User: My target is a cell surface protein from Ruminococcus, possibly a single domain of it.

Target sequence: MNELQDQRGVLKRYKDEKGVTEIFIPDNVGIIDEGAFCDCTNLVRILVPDTVQVISDTAFSGCENLKCIALPESTIRVGWYAFRGCRSLKDLTIPSTLKEIGKYAFAGCDCLSKVKVTHDDKVYEFNLRGELDNERWQKIRHSLSSIGKDIAS

Starting minibinder: ERVSAMSIAKELDAVQPDSPAVREAAELLAILRARGRRFRSLEDARRLLRRLLELAEENEAIRRIIERRRPEFERDLGPDSAEQLREVERERRR

Structure prediction before any mutation:
Amino acid sequence: MNELQDQRGVLKRYKDEKGVTEIFIPDNVGIIDEGAFCDCTNLVRILVPDTVQVISDTAFSGCENLKCIALPESTIRVGWYAFRGCRSLKDLTIPSTLKEIGKYAFAGCDCLSKVKVTHDDKVYEFNLRGELDNERWQKIRHSLSSIGKDIAS
Amino acid sequence: ERVSAMSIAKELDAVQPDSPAVREAAELLAILRARGRRFRSLEDARRLLRRLLELAEENEAIRRIIERRRPEFERDLGPDSAEQLREVERERRR
Repeated sequence: MNELQDQRGVLKRYKDEKGVTEIFIPDNVGIIDEGAFCDCTNLVRILVPDTVQVISDTAFSGCENLKCIALPESTIRVGWYAFRGCRSLKDLTIPSTLKEIGKYAFAGCDCLSKVKVTHDDKVYEFNLRGELDNERWQKIRHSLSSIGKDIAS
Repeated sequence: ERVSAMSIAKELDAVQPDSPAVREAAELLAILRARGRRFRSLEDARRLLRRLLELAEENEAIRRIIERRRPEFERDLGPDSAEQLREVERERRR
């Protein structure tokens, strides 16, 4: 794992270990790099610190036993195929400040029927009728962005 | 460190965004990149590479892009998997 002075660290690769089902990503990590957790089939739960801004392409591809993950408010981008094949993922939390979801980021997330969205310190839940993609995500964001506008009207 | 099978996958998607063959090829490239140096066996790598070459034989855009970006692709694969690619190509020329 490489880190630079005055920059958030880049987590390049995690070594999957039998018997380790839960991990904490270090709080000096700003970028979870391409393939960093690819095929880490032992992981059930991953705790992402509020320093992480980018989840890169394929970062969690093939984490077949990952059941839950919450993206912090700092996360602005999820890459292509980032959670491809996370077939056990049920509990996903995304901040409303997430700008875009890469193509096929949640392809093969067969258990993902809803998403929790943190917005202005509140949590909203949206049912999914298919793959969570960027088009669906932008519609969700848009619906949340209008809440404050309509208060006085 | 810049060379990435993901950039090839994204180029393919830009050229033929709705092609099922391109979608499959892009996914194979993403898997090959993500697994990189962590293939369980060279036979796993070989299987994925064989399928990619089959798609390249069926789809001109896939073939052209992989041929044009071959040096970058081989570097990203690493020497063992690049040798598997060359072996599969030799098999298929027959």

What is the site like?

Model: It is a set of target loops combining aromatic residues (Trp80, Tyr81, Tyr104), acidic ones (Glu34, Asp39, Asp57) and basic ones (Arg13, Arg84, Lys103), along with Cys38 and Thr58. The 94-residue binder faces it mainly with its first two helices. All structures here are predicted, and the binding outcomes are computed from them rather than measured.

User: Is K10T expected to increase the binder's affinity for the target?

Model: No; a large decrease is expected. In the parent, meaning the best design so far, Lys10 on helix 1 forms a salt bridge with target Asp57 and lies against target Trp80. Threonine is short and uncharged, so it probably can do neither job, and the variant cannot be placed reliably on the target.

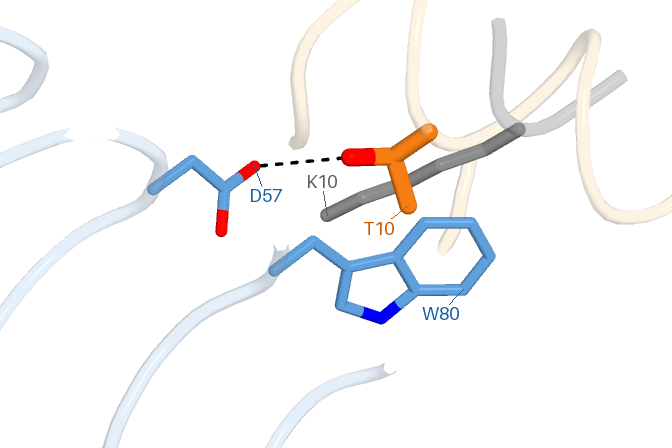
K10T, with the old side chain in gray, the new one in orange, and target Asp57 and Trp80 in blue. Only one of the repeated predictions is pictured each time, with dashes for its possible hydrogen bonds; a bond that most other predictions lack is treated as absent in the text.

User: Does K10R improve binding, or is it a liability?

Model: It's predicted to be a serious liability, with no dependable binding arrangement. Arginine keeps the positive charge, so charge alone seems insufficient. Its broad, flat tip may not fit where lysine sits between target Asp57 and Trp80.

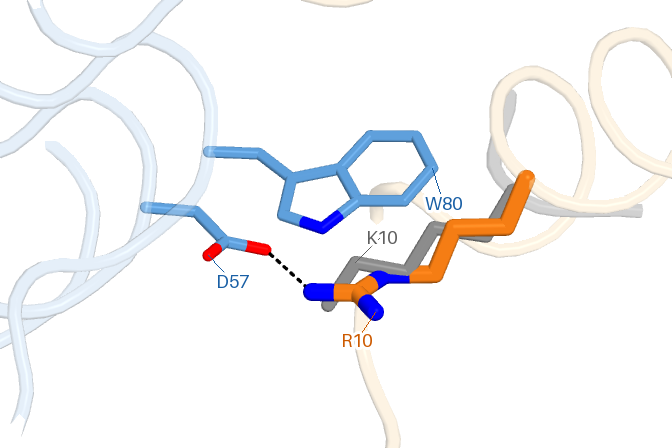
K10R beside target Asp57 and Trp80.

User: I'm worried S19D might wreck binding. Should I be?

Model: No, it is predicted to enhance it, and this variant becomes the parent. Neither serine nor aspartate at this binder loop position keeps contact with the target. Elsewhere, binder Arg33 settles against target Glu34, while binder Met6 loses its packing with target Asp57, Trp80 and Tyr81. These shifts don't clearly explain the gain.

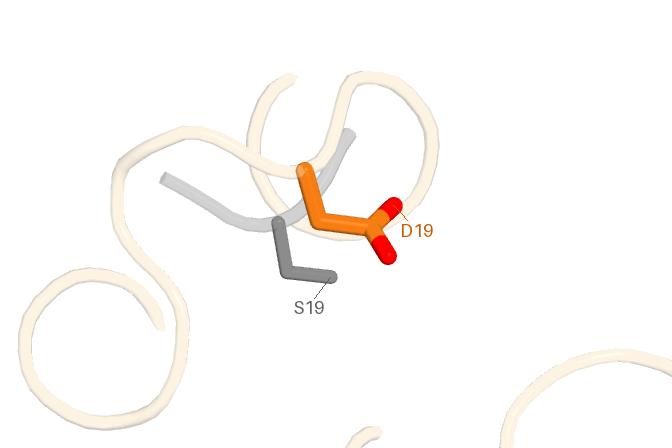
S19D, with no target residue near enough to show.

User: Should I expect A5L to raise affinity?

Model: Yes, an increase is expected, so the parent now carries both A5L and S19D. Position 5 on helix 1 makes no lasting target contact before or after, but its neighbor Met6 regains its packing with target Asp57, Trp80 and Tyr81. The larger leucine may help indirectly by adjusting how the helix sits.

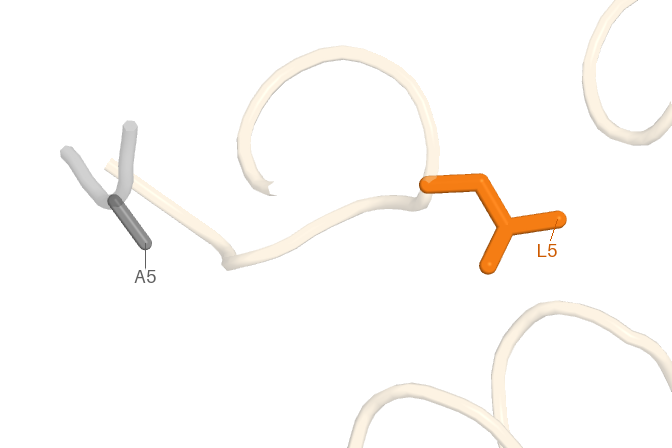
A5L, with the old binder overlaid on the new pose and no target residue close enough to draw.

User: Is A26W a help or a liability?

Model: It's a major liability in the predictions. Ala26 on helix 2 only grazes target Tyr81, and with tryptophan there, no trustworthy pose emerges. The likely reason is that the bulky ring has too little room.

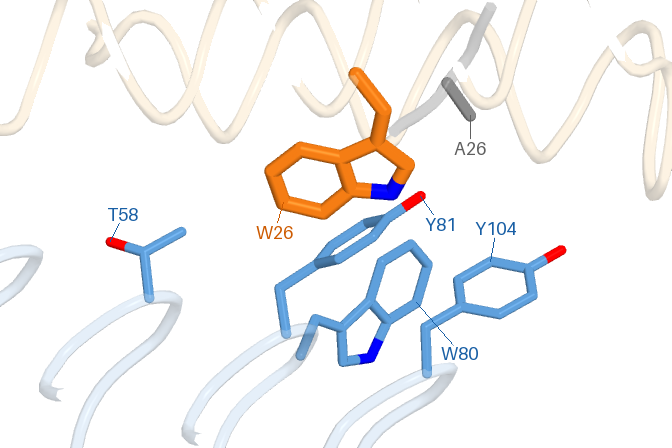
A26W with target Thr58, Trp80, Tyr81 and Tyr104.

User: Should I worry about I31E?

Model: Yes, binding is predicted to worsen sharply. Ile31 on helix 2 rests against target Arg84, and glutamate trades that packing for a salt bridge. Despite some new packing elsewhere, two hydrogen bonds disappear: binder Asp13 to target Tyr104, and a backbone bond between binder Glu27 and target Tyr81. A second acid near Glu27 may disturb an arrangement that a nonpolar side chain supports.

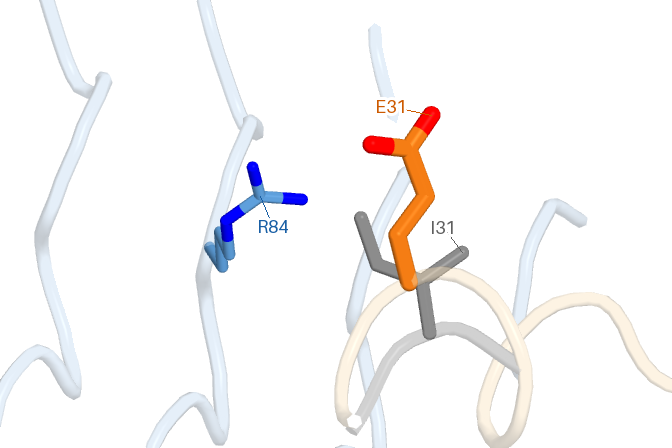
I31E next to target Arg84.

User: Is K10E expected to strengthen binding?

Model: No; a steep decrease is expected, and the binder's placement becomes uncertain. Where Lys10 pairs with target Asp57 and leans on target Trp80, glutamate presumably brings repulsion between two acids.

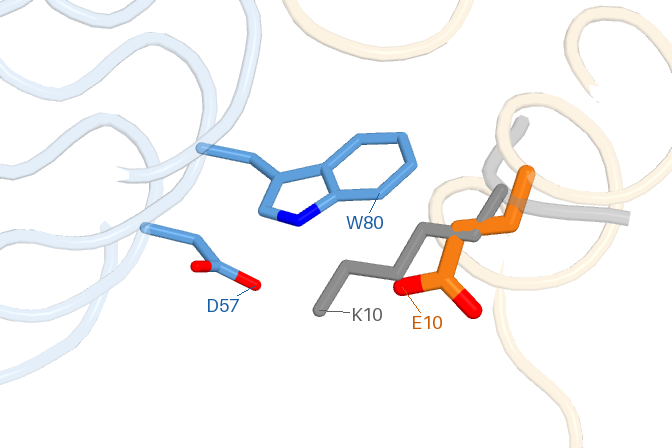
K10E with target Asp57 and Trp80.

User: Does R23E improve binding or harm it?

Model: It's predicted to harm it. In this parent, Arg23 on helix 2 lies against target Tyr104 and forms a salt bridge with target Glu131. Glutamate loses the bridge and only brushes target Tyr81 and Tyr104. A long, positive side chain seems better suited to this spot than a shorter acid.

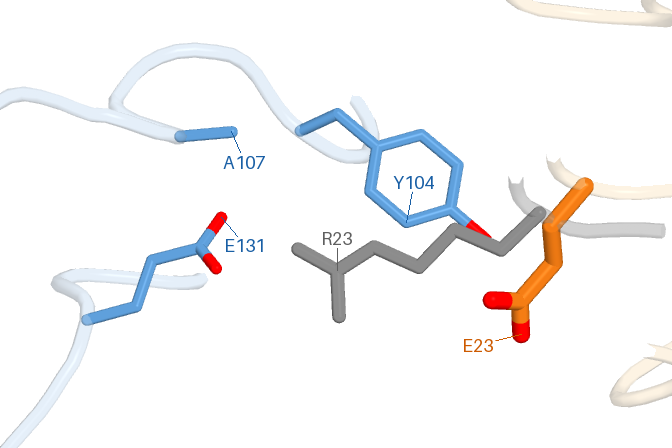
R23E with target Tyr104, Ala107 and Glu131.

User: I'm concerned E27R could damage binding. Is that justified?

Model: Yes, predicted binding is much worse. Glu27 on helix 2 packs against target Tyr81 and Arg84 and forms a salt bridge with the latter. Arginine keeps the packing and backbone hydrogen bond with Tyr81, but puts a positive charge beside Arg84, probably turning attraction into repulsion. The bridge from binder Arg23 to target Glu131 also goes.

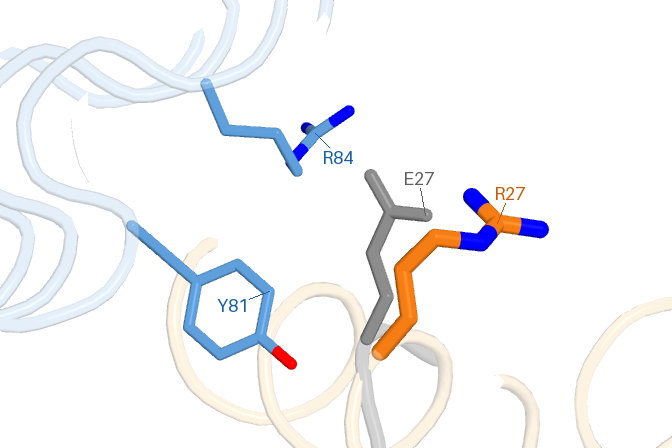
E27R beside target Tyr81 and Arg84.

User: Would K10L be expected to increase affinity?

Model: No; a large drop is expected, with no reliable pose. Leucine could offer target Trp80 a nonpolar surface, but cannot pair with target Asp57. Taken with the threonine, arginine and glutamate variants, this suggests that the position needs both lysine's charge and its slim, flexible shape.

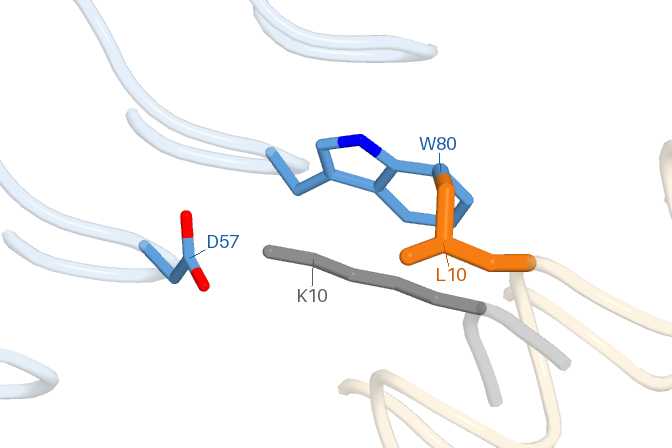
K10L near target Asp57 and Trp80.

User: Is A34L an improvement or a liability?

Model: It's predicted to be a severe liability. Ala34 on helix 2 tucks its methyl group against target Cys38 and Thr58. The leucine variant has no convincing placement, perhaps because the extra bulk keeps the helix from approaching those loops.

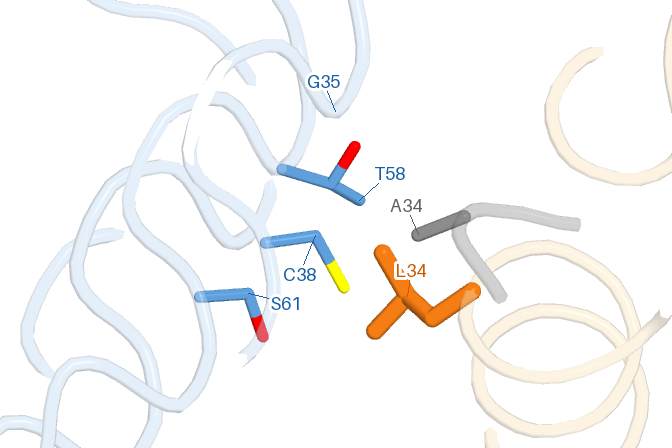
A34L with target Gly35, Cys38, Thr58 and Ser61.

User: Should I be nervous about S7D?

Model: No, it is expected to enhance binding, and it joins A5L and S19D in the parent. Neither residue at this helix 1 position has a persistent target contact, and no contacts change elsewhere, so the interface leaves the gain unexplained. A longer-range electrostatic effect is one possibility.

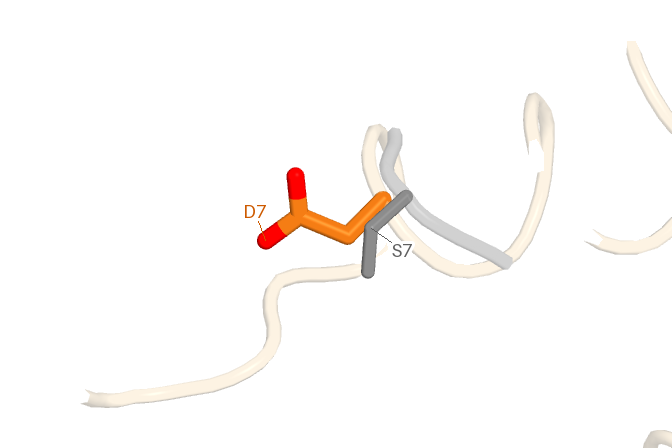
S7D, with no target residue within drawing distance.

User: Is higher affinity expected from R35E?

Model: No; much lower affinity is expected. Arg35 on helix 2 forms a salt bridge with target Asp39, although it also sits near the positive target Arg84. Glutamate still touches Asp39, but now acid meets acid, which likely outweighs any relief near Arg84. Binder Asp13 also loses its packing against target Tyr104.

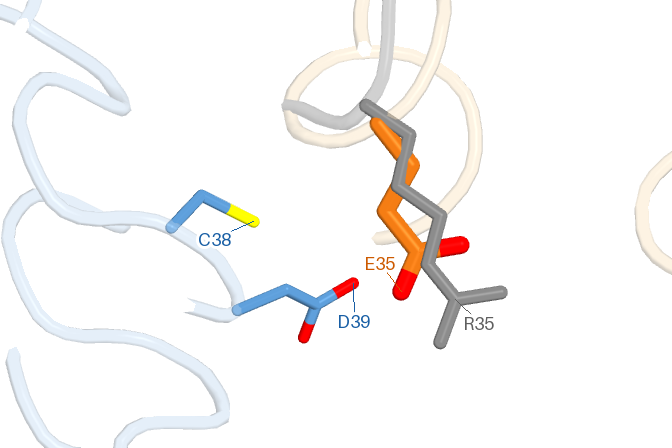
R35E beside target Cys38 and Asp39.

User: Does D13K help binding, or hurt it?

Model: It hurts predicted binding badly. Asp13 on helix 1 nestles against target Trp80 and Tyr104, hydrogen bonds to that tyrosine, and forms a salt bridge with target Lys103. With lysine, the binder cannot be positioned with confidence, plausibly because two positive charges would face each other.

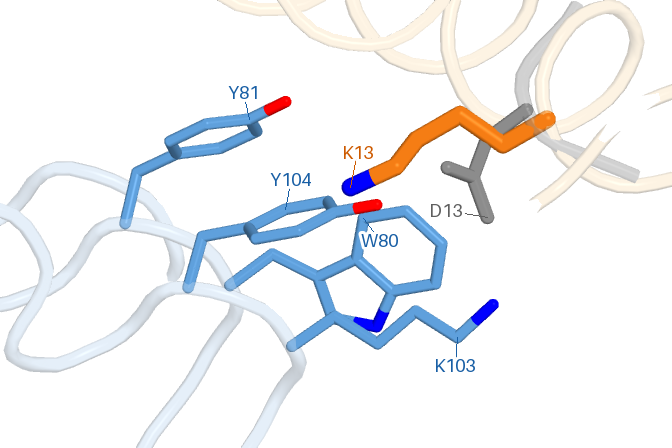
D13K overlaid on the parent's pose, with target Trp80, Tyr81, Lys103 and Tyr104.

User: I'm worried R38Q might spoil binding. Should I be?

Model: No, it seems to leave predicted binding about the same, so the parent stays. Binder Arg38, in a loop, sits near the like-charged target Arg13. Glutamine removes that pairing and rests against target Arg13 and Cys38, while binder Arg37 gains a salt bridge with target Asp33 and a hydrogen bond to the backbone of target Glu34. The added contacts bring no clear benefit.

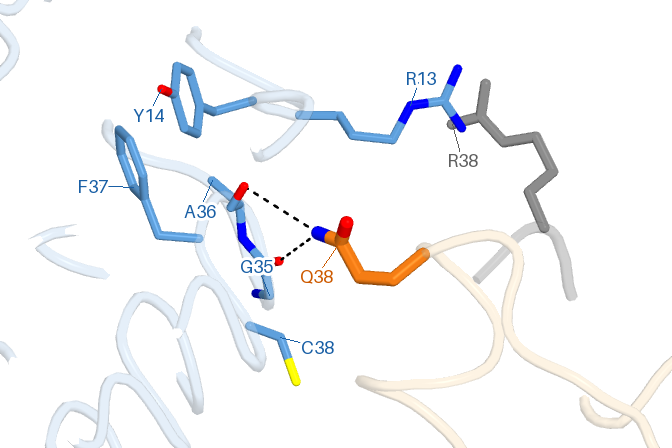
R38Q, with the old binder overlaid on the new pose, near target residues including Arg13 and Cys38.

User: Is R38K expected to increase affinity?

Model: No; essentially no change is expected, and it isn't kept. Lysine retains the charge but hardly reaches target Arg13, suggesting that the parent pays little for having the two arginines close together.

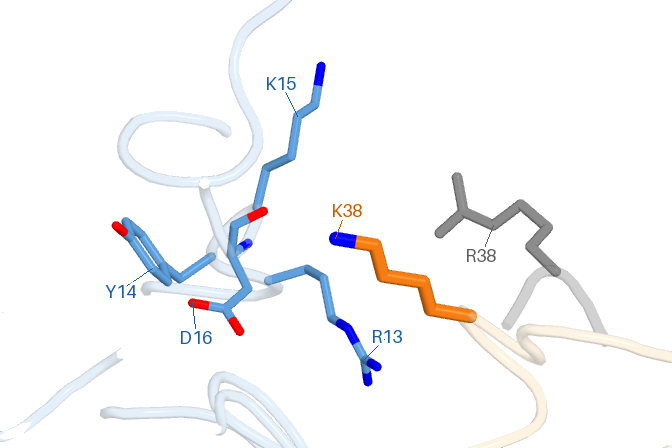
R38K with target Arg13, Tyr14, Lys15 and Asp16.

User: Does R38I improve binding, or is it a liability?

Model: Neither; it's predicted to be roughly neutral, and the parent keeps Arg38. Isoleucine lies against target Arg13, and binder Arg37 gains the same contacts as in the glutamine variant. This loop position appears to accept positive, polar and nonpolar side chains alike.

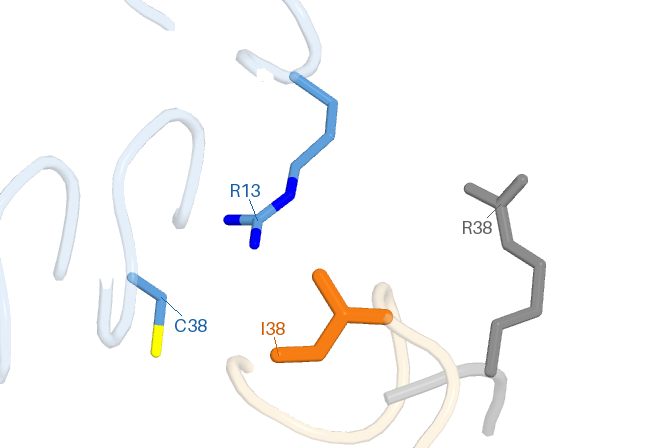
R38I beside target Arg13 and Cys38.

User: Should I worry about R23E now that the parent carries S7D?

Model: Yes, binding is again predicted to worsen. This time both arginine and glutamate pack against target Tyr104, and there is no bridge to target Glu131 to lose, so that bridge cannot be the whole explanation. Binder Asp13 loses its packing with Tyr104, while binder Arg38 gains contacts with target Tyr14, Ala36 and Cys38. The cause is unclear, though an acid may be unfavorable in the vicinity of Glu131.

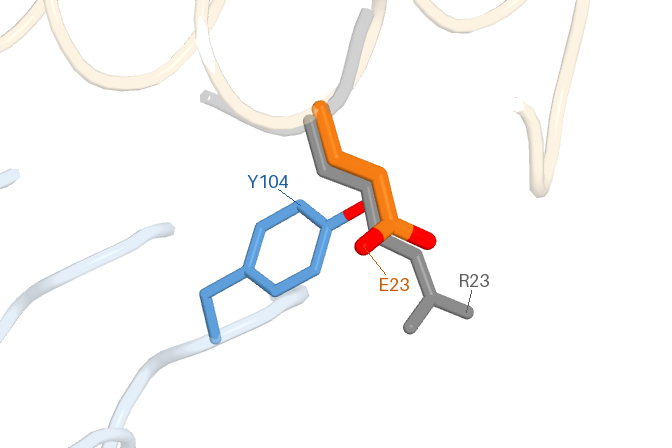
R23E next to target Tyr104.

User: Which design comes out best overall?

Model: The one carrying A5L, S7D and S19D. Its predicted binding is far better than the starting design's, and its interface is modelled with confidence.

Its sequence: ERVSLMDIAKELDAVQPDDPAVREAAELLAILRARGRRFRSLEDARRLLRRLLELAEENEAIRRIIERRRPEFERDLGPDSAEQLREVERERRR

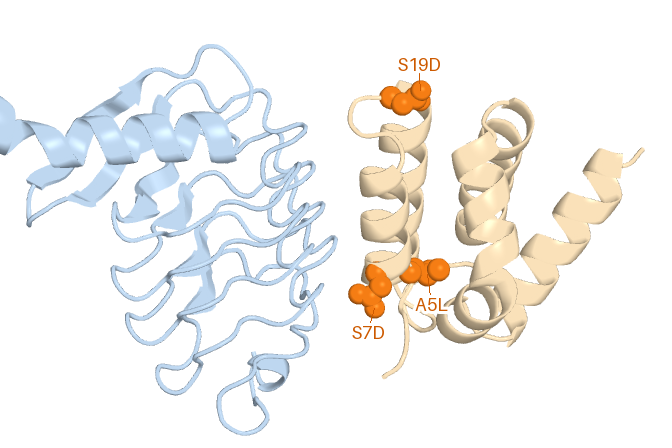
The final complex, with the target in pale blue, the binder in pale orange, and side chains that differ from the start as orange spheres.

User: So what does this target want from a binder?

Model: The predictions favor matched charges around the target's aromatic residues. On helix 1, that means lysine specifically at position 10, for target Asp57 and Trp80, and aspartate at 13, for target Lys103 and Tyr104. On helix 2, they favor glutamate at 27 for target Arg84 and Tyr81, arginine at 35 for target Asp39, and arginine over glutamate at 23. Among these, they favor nonpolar isoleucine at 31 and small side chains at 26 and 34. Binder Met6, Ala30, Arg33 and Phe39 also touch the target, but no mutation tests them.

The changes to avoid are reversing those charges, replacing Lys10 even with arginine, adding bulk at 26 or 34, and putting an acid at 31. Binder position 38 is tolerant. The predicted gains come from leaving the contacting residues in place and changing positions outside the direct interface: leucine at 5, and aspartate at 7 and 19.